The target is TsaE from Chitinophagaceae, a protein involved in making the tRNA modification threonylcarbamoyladenosine. The site combines an exposed strand edge, its flanking loops and a neighbouring helical stretch rich in acidic residues. Every structure and binding effect described here is computed, and none of these binders has been made or tested.

Target sequence: MSFTFTQENIQEVAEKLWLTHSDKKIWAFYAPMGAGKTTFIKTLCNEVLKSKDIISSPTFAIINEYESTVADKIFHMDWYRLEDEDEAIQTGVEEVLMGGYLCLVEWPEKAPMLLPEDTLFLEIDILSESERMIFEKK

Starting minibinder, 80 residues: QRREDYLRILLFFLRLIRRQKNRKGIFEPGLGKDGSLYLYFKSKDVILEAFLSEDGKRRIIEIVRKGKLFEIRLRFRRRR

In silico complex, binder last:
Amino acid sequence: MSFTFTQENIQEVAEKLWLTHSDKKIWAFYAPMGAGKTTFIKTLCNEVLKSKDIISSPTFAIINEYESTVADKIFHMDWYRLEDEDEAIQTGVEEVLMGGYLCLVEWPEKAPMLLPEDTLFLEIDILSESERMIFEKK
Amino acid sequence: QRREDYLRILLFFLRLIRRQKNRKGIFEPGLGKDGSLYLYFKSKDVILEAFLSEDGKRRIIEIVRKGKLFEIRLRFRRRR
Repeated sequence: MSFTFTQENIQEVAEKLWLTHSDKKIWAFYAPMGAGKTTFIKTLCNEVLKSKDIISSPTFAIINEYESTVADKIFHMDWYRLEDEDEAIQTGVEEVLMGGYLCLVEWPEKAPMLLPEDTLFLEIDILSESERMIFEKK
Repeated sequence: QRREDYLRILLFFLRLIRRQKNRKGIFEPGLGKDGSLYLYFKSKDVILEAFLSEDGKRRIIEIVRKGKLFEIRLRFRRRR
């Protein structure tokens, strides 16, 4: 399953992915820097999952919890600064992954052994300056 | 509700301590006069701090490990 998206239709694409994969608790986003994975996650959380929280705090946050009337709780995770699985465990990443709530993970390649078997693996490719493609990895 | 918030952050903090390689350390809980909550744990390997603000809008856990700072932001509603 794959979709192309721009800033104009990103919400529609996020809606389609949610409708297809809402049974998946862990979504892992593989994408190069600047491909739009954070923007996609913000759109999914705010527009599709009806999060009431402000999603945008850069610096040291590896886990951000949001309320959602659709998904109850959403944990947005950015693993960029992690060294290995031990650091993920000792900073609370594994504890949150096991908690049973939706987790949206950026830079999952930093601790791949922590991702459960039923993880939804997504990749975002840059097609042009304005176009992206998002698809299931495997 | 404030009591549920206290319990949730305290329980998460205690579970985080259990995940540390060295659990021998100093644990110092504190309740501010304004109703804010502060939790502190220090071991040889890590400093853990948790903060729940008086108005409940700021719920943060900070981890310092090997000179690096990580944050967990629980139910984040603060405008910035």

The binder's fifth strand pairs with the target's backbone from Phe60 to Glu65, while its first helix lies against the target's helical stretch, around Ile89 to Val96. Every edit is to the binder, and each variant is built on the best design so far.

The first variant combines R19A and E71Q. In the binder's first helix, Arg19 rests on target Ile89 and forms salt bridges with Glu94 and Glu95. In its fifth strand, Glu71 pairs with the backbone of target Phe60 and Ile62 and touches Phe60 and Ala61. The pair is predicted to be very harmful and is dropped. No reliable binding pose emerges; the lost salt bridges are a plausible cause, though this variant cannot separate the edits.

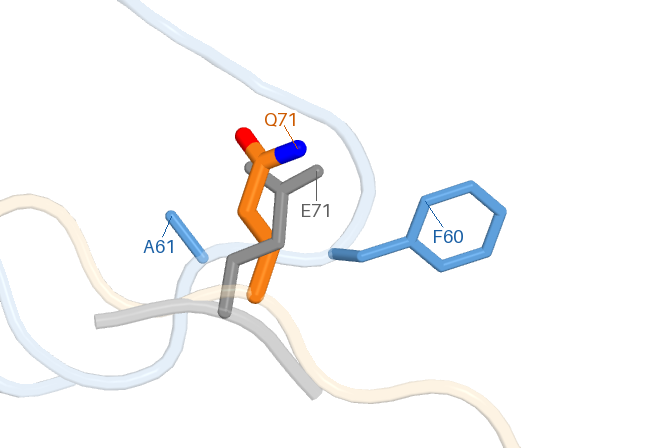
E71Q overlaid on the earlier pose near target Phe60 and Ala61, with the old side chain gray, the new one orange and target residues blue. Each close-up shows one of several predicted models, with close polar atoms joined by dashes; only those that persist from model to model count as bonds in the text.

R59A trims a fourth-strand arginine that has no stable contact with the target. The variant is far superior by the score and becomes the best design so far. Ala59 makes no stable contact either. Elsewhere, binder Phe12 gains packing on target Glu95, and binder Arg75 switches its salt bridge from target Glu67 to Asp53. These shifts do not readily explain so large a gain, which may arise indirectly through the binder's fold.

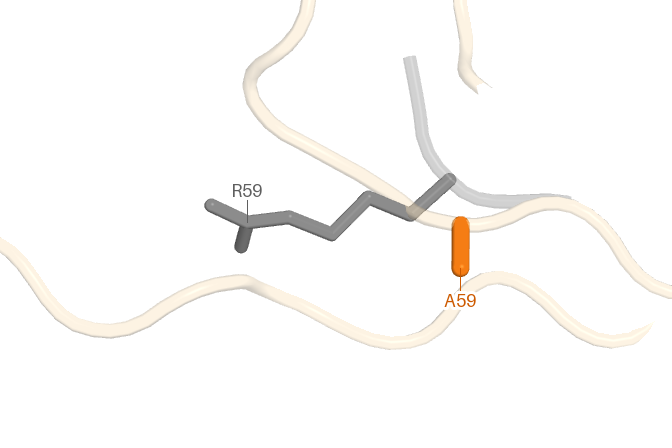
R59A, with no target residue near enough to be drawn.

R19L puts leucine in place of the arginine that touches target Ile89, Glu94 and Glu95. This is expected to hurt badly, and Arg19 stays. The binder can no longer be placed with confidence. Leucine could offer hydrophobic packing but cannot pair with the glutamates, suggesting that charge and reach matter here.

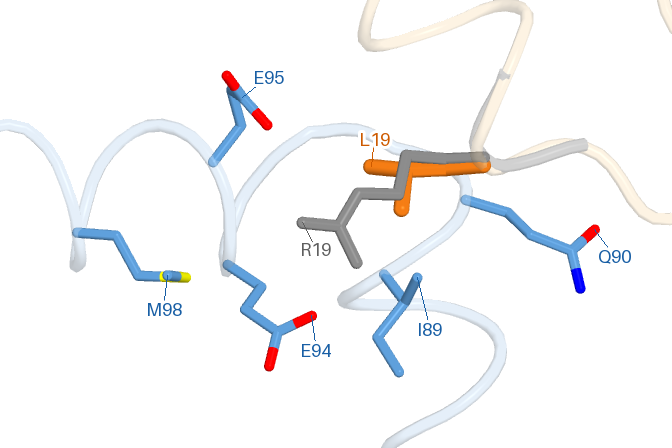
R19L on the earlier pose, among target Ile89, Gln90, Glu94, Glu95 and Met98.

E71Q now comes alone, at a glutamate that touches target Ala61 and pairs with Ile62. It is predicted to be harmless but no improvement, and is not kept. Gln71 pairs with target Phe60 and Ile62 and packs against Phe60 and Ala61. Backbone hydrogen bonds need no side-chain charge, which probably explains the tolerance and points to R19A as the problem in the first variant.

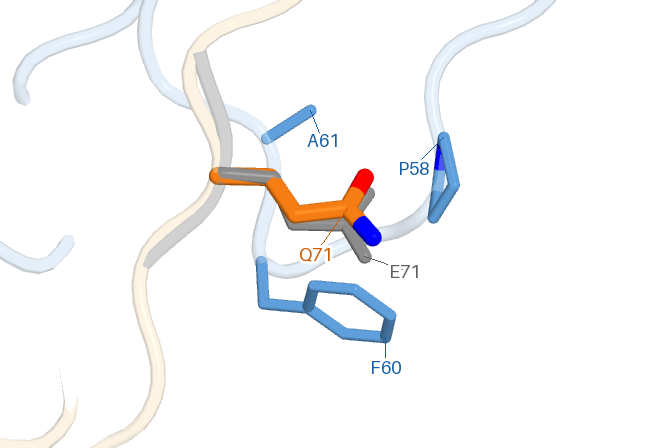
E71Q beside target Pro58, Phe60 and Ala61.

Further along the strand, R73T replaces an arginine that lies against target Ala61 and Asn64 and pairs with the backbone of Ile63 and Glu65. The variant is about level by the score, so Arg73 remains. Threonine preserves the pairing and trades the packing for a hydrogen bond to target Asn64, apparently an even exchange for a residue well suited to strands.

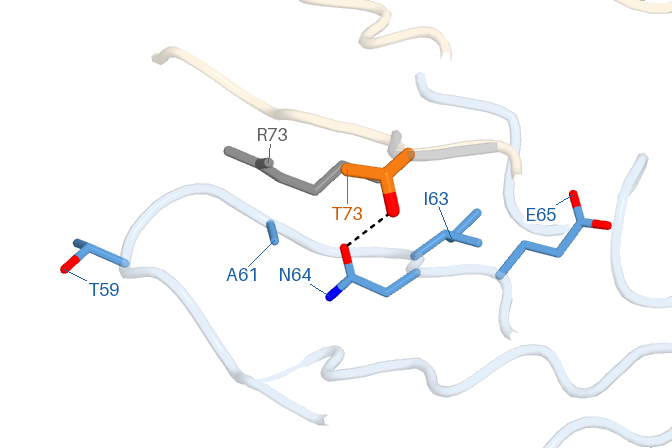
R73T with target Thr59, Ala61, Ile63, Asn64 and Glu65.

R19V returns to the arginine that spans target Ile89, Glu94 and Glu95. The edit is predicted to be very harmful and is discarded. The complex has no dependable pose. With alanine, leucine and valine faring alike, the likely need is a long, positive side chain that reaches both carboxylates.

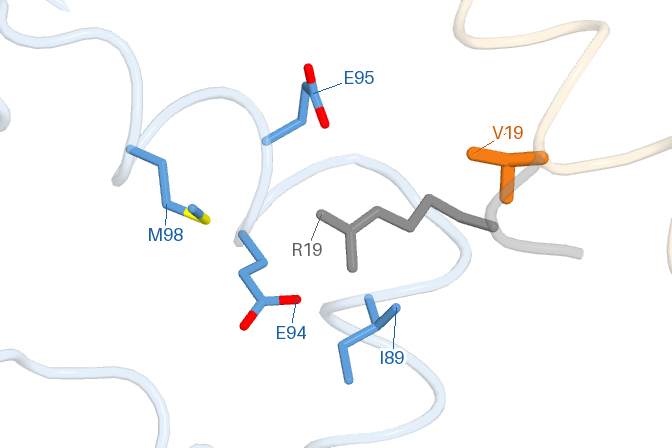
R19V on the earlier pose, near target Ile89, Glu94, Glu95 and Met98.

I72E and R75M alter the pairing strand together. Binder Ile72 sits against target Ile63, while binder Arg75 forms a salt bridge with target Asp53 and both packs and hydrogen-bonds with Glu65. By the score this variant is far inferior, and neither edit survives. No convincing complex forms in the model. A charge at a hydrophobic contact could be responsible, as could the missing salt bridge.

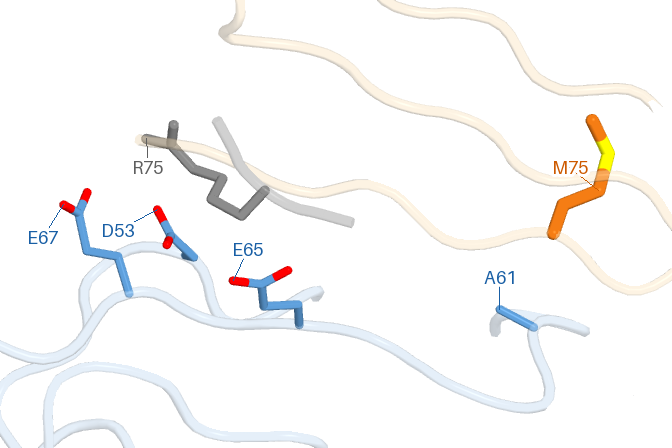
R75M on the earlier pose, with target Asp53, Ala61, Glu65 and Glu67.

The next variant joins R15E with F70I. The binder's helical Arg15 forms a salt bridge with target Glu95, and its strand residue Phe70 nestles among target Ile62, Glu87 and Thr91. Together the edits are expected to hurt severely, and both are dropped. The pose becomes uncertain. Glutamate would face a like charge and isoleucine would fill less space than the ring, so either may contribute.

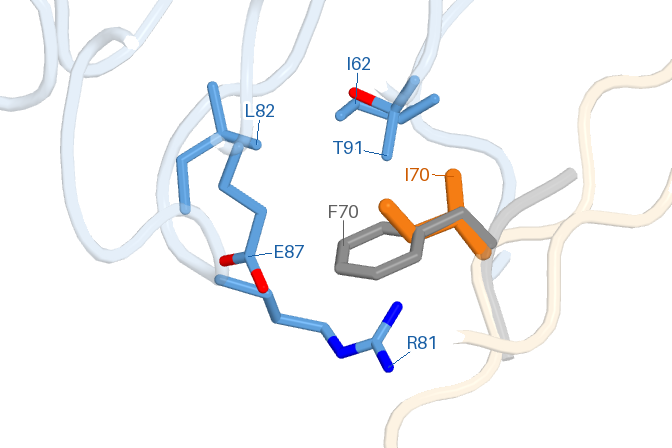
F70I on the earlier pose, amid target Ile62, Arg81, Leu82, Glu87 and Thr91.

F12Q exchanges the helix phenylalanine that leans on target Glu95 and Val96. It is predicted to be strongly harmful, so Phe12 is retained. The binder finds no well-defined placement, probably because a polar amide covers the valine and the glutamate's aliphatic stem less well than an aromatic ring does.

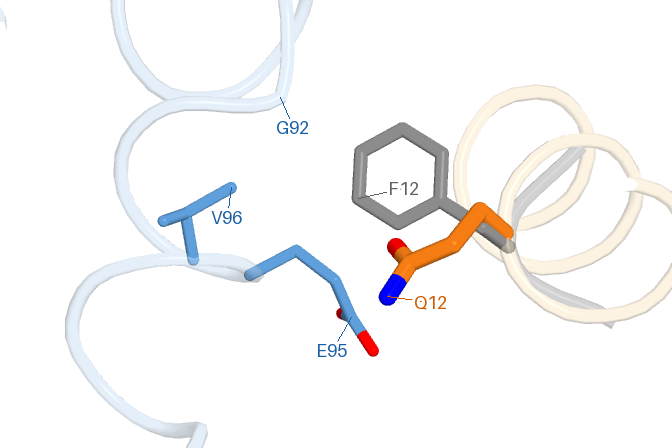
F12Q on the earlier pose, facing target Gly92, Glu95 and Val96.

R3L and R73W come as a pair. Binder Arg3, early in the helix, has no persistent target contact, while binder Arg73 touches target Ala61 and Asn64 from the paired strand. The variant is superior by the score, and both edits join R59A in the best design so far. Leu3 also lacks a persistent contact; Trp73 keeps the backbone pairing and packs against target Pro58 and Asn64. Aromatic rings sit well on proline, which may explain the gain, but neither edit can be credited alone.

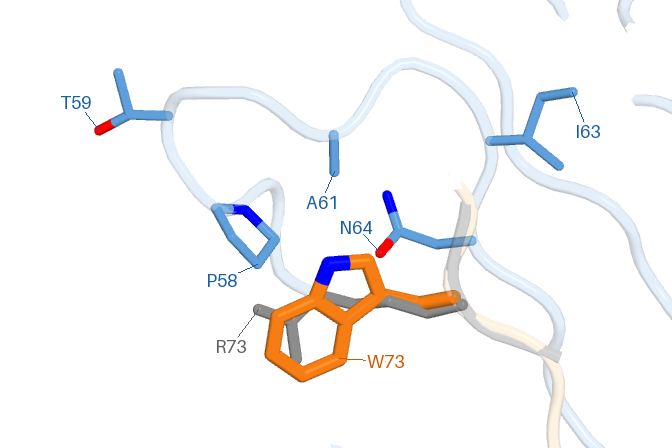
R73W with target Pro58, Thr59, Ala61, Ile63 and Asn64.

E71Q is applied to this new background, where the glutamate pairs with target Phe60 and Ile62 but packs only against Phe60. Here it is expected to help, and it is carried forward. Gln71 holds those contacts and restores packing on target Ala61, lost with the previous edits. That may be why a formerly neutral edit now pays: its value seems to depend on its neighbours.

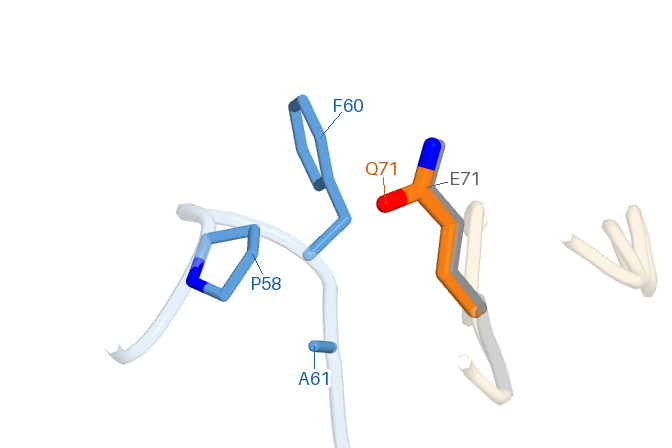
E71Q next to target Pro58, Phe60 and Ala61.

L3R and Q71E restore two starting residues, replacing a leucine with no lasting target contact and the glutamine that touches target Phe60 and Ala61. The result is inferior by the score, so Leu3 and Gln71 stay. Glu71 keeps its backbone bonds but loses target Ala61, and Arg3 gains no partner. Binder Phe70 picks up target Leu82, while binder Arg78 stops packing on target Lys52. This fits a preference for glutamine in this background, although position 3 may also contribute.

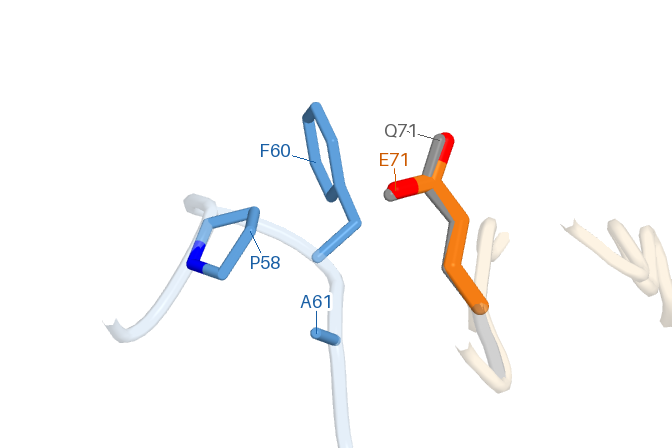
Q71E alongside target Pro58, Phe60 and Ala61.

R15H changes the arginine that lies along target Glu95 and pairs with its charge. The edit is predicted to be very harmful and is set aside. No trustworthy pose remains. Histidine is shorter and mostly neutral, so it probably cannot sustain the salt bridge, which the earlier R15E would also have broken.

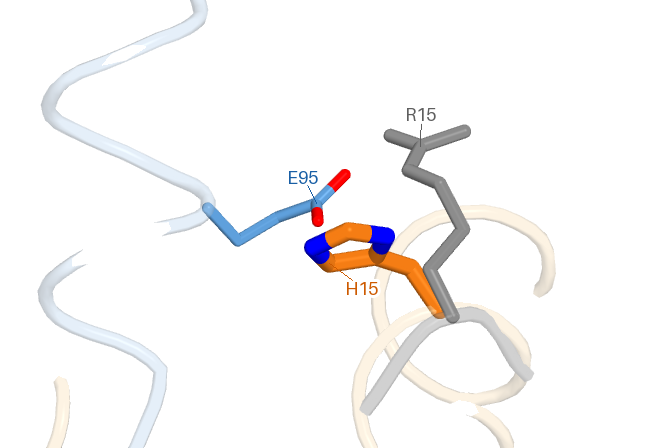
R15H on the earlier pose, opposite target Glu95.

I72F enlarges the strand residue that rests against target Ile63. This variant is far inferior by the score, and Ile72 stays. Its binding geometry is unresolved. Hydrophobicity alone appears insufficient, perhaps because the ring crowds a space that suits a compact, branched side chain.

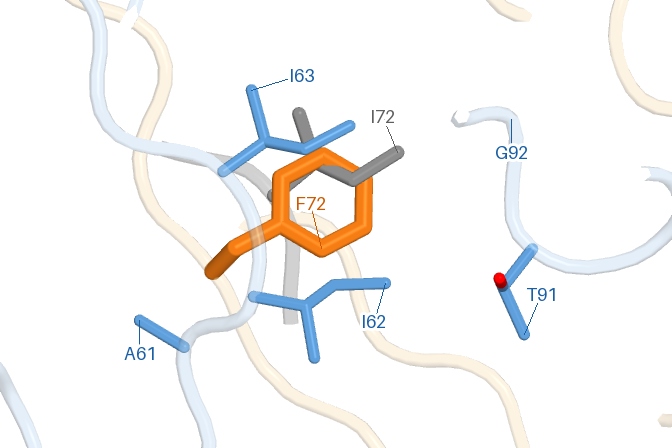
I72F on the earlier pose, with target Ala61, Ile62, Ile63, Thr91 and Gly92.

K21R and L74F edit a loop and the pairing strand. Binder Lys21 forms a salt bridge with target Asp86 and touches Gln90, while binder Leu74 only grazes target Glu65 and Phe75. The combination is expected to make little difference and is not adopted. Arg21 keeps the bridge but not the packing, and Phe74 settles against target Phe75. Binder Arg65 gains a bridge to target Asp86 but loses its hydrogen bond to Gln90, and binder Gln71 loses target Ala61. Gains and losses plausibly cancel.

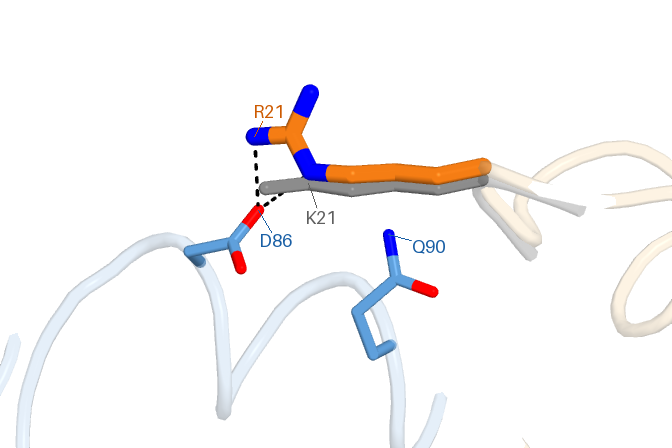
K21R beside target Asp86 and Gln90.

I72Q substitutes glutamine for the isoleucine in contact with target Ile63. It is expected to hurt greatly and is rejected. The model cannot settle on a bound arrangement. Charged, aromatic and neutral polar replacements have now all fared badly, the first alongside another edit, which suggests that both shape and nonpolar character matter here.

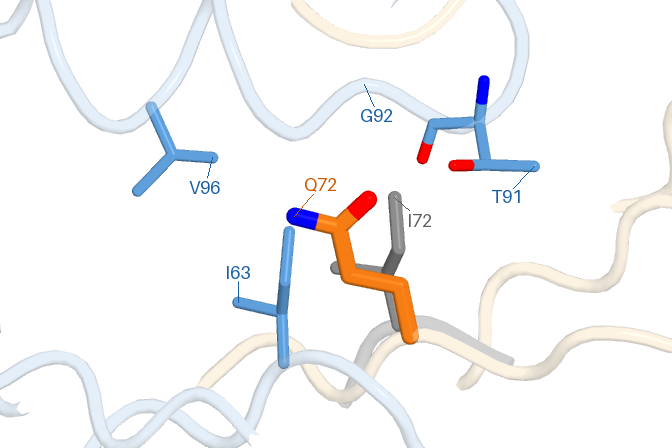
I72Q on the earlier pose, near target Ile63, Thr91, Gly92 and Val96.

K68A shortens a fifth-strand lysine that hydrogen-bonds to the backbone of target Arg81 and forms salt bridges with Glu83 and Glu87. The edit is predicted to be highly harmful, so Lys68 remains. There is no credible pose to inspect, but a methyl group can make none of the lysine's polar side-chain contacts, so an anchor is probably lost.

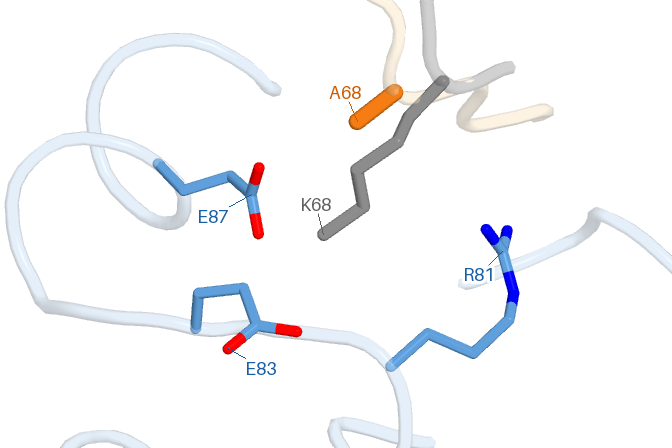
K68A on the earlier pose, with target Arg81, Glu83 and Glu87.

Q20T alters the loop glutamine just past the helix, which hydrogen-bonds to the backbone of target Gln90. By the score the variant is inferior, and it is not kept. Thr20 has no stable target contact, probably for lack of reach. Despite a few new contacts elsewhere, binder Arg19 loses its packing on target Ile89 and binder Arg65 its bridge to target Glu87, suggesting that the glutamine helps position this region.

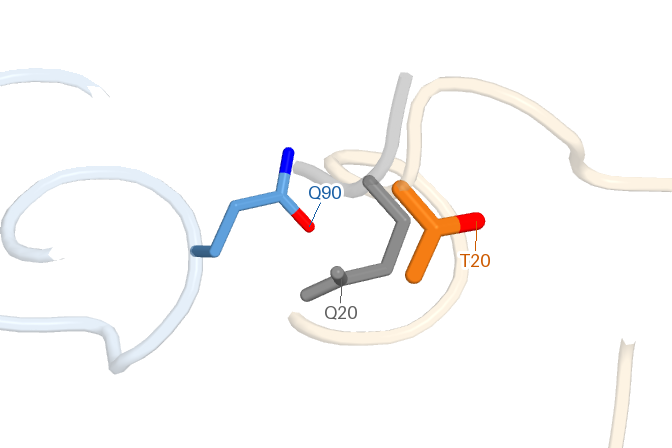
Q20T near target Gln90.

The best design overall carries R3L, R59A, E71Q and R73W. It is far superior to the start by the score, and its interface is predicted with confidence.

Final sequence: QRLEDYLRILLFFLRLIRRQKNRKGIFEPGLGKDGSLYLYFKSKDVILEAFLSEDGKRAIIEIVRKGKLFQIWLRFRRRR

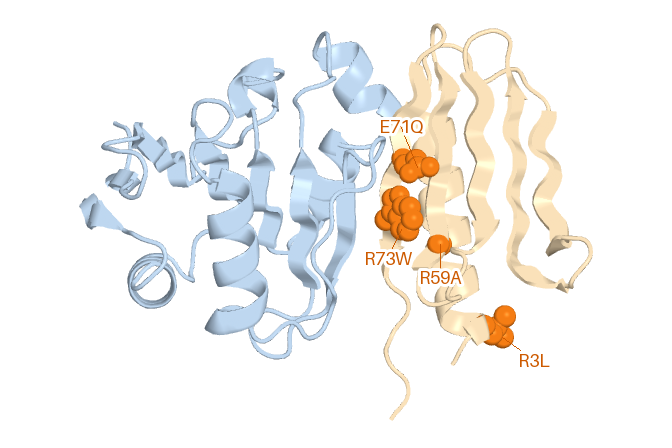
The whole final complex, with the target pale blue, the binder pale orange and side chains that differ from the start as orange spheres.

Against this target, the predictions favor a strand paired with the edge from Phe60 to Glu65, backed by well-fitted hydrophobic side chains. That means a compact binder Ile72 on target Ile63 and an aromatic binder Phe12 on target Glu95 and Val96. Binder Phe70, between target Ile62 and Thr91, probably belongs with them, though it is never edited alone. Around this core, they favor long, positive side chains: binder Arg15 for target Glu95, Arg19 for target Glu94 and Glu95, and Lys68 for target Glu83 and Glu87. Binder Gln20 adds a polar link to the backbone of target Gln90.

Binder positions 71 and 73 are more forgiving while the backbone pairing holds, with glutamine and tryptophan the preferred combination in a design that also carries Leu3. Alanine is strongly favored over arginine at binder position 59, away from the contacts, so positive charge is not useful everywhere. The predictions argue against removing or reversing the charges that face the acidic patch, shortening binder Gln20, making binder positions 12 or 72 polar, or putting a bulky ring at 72.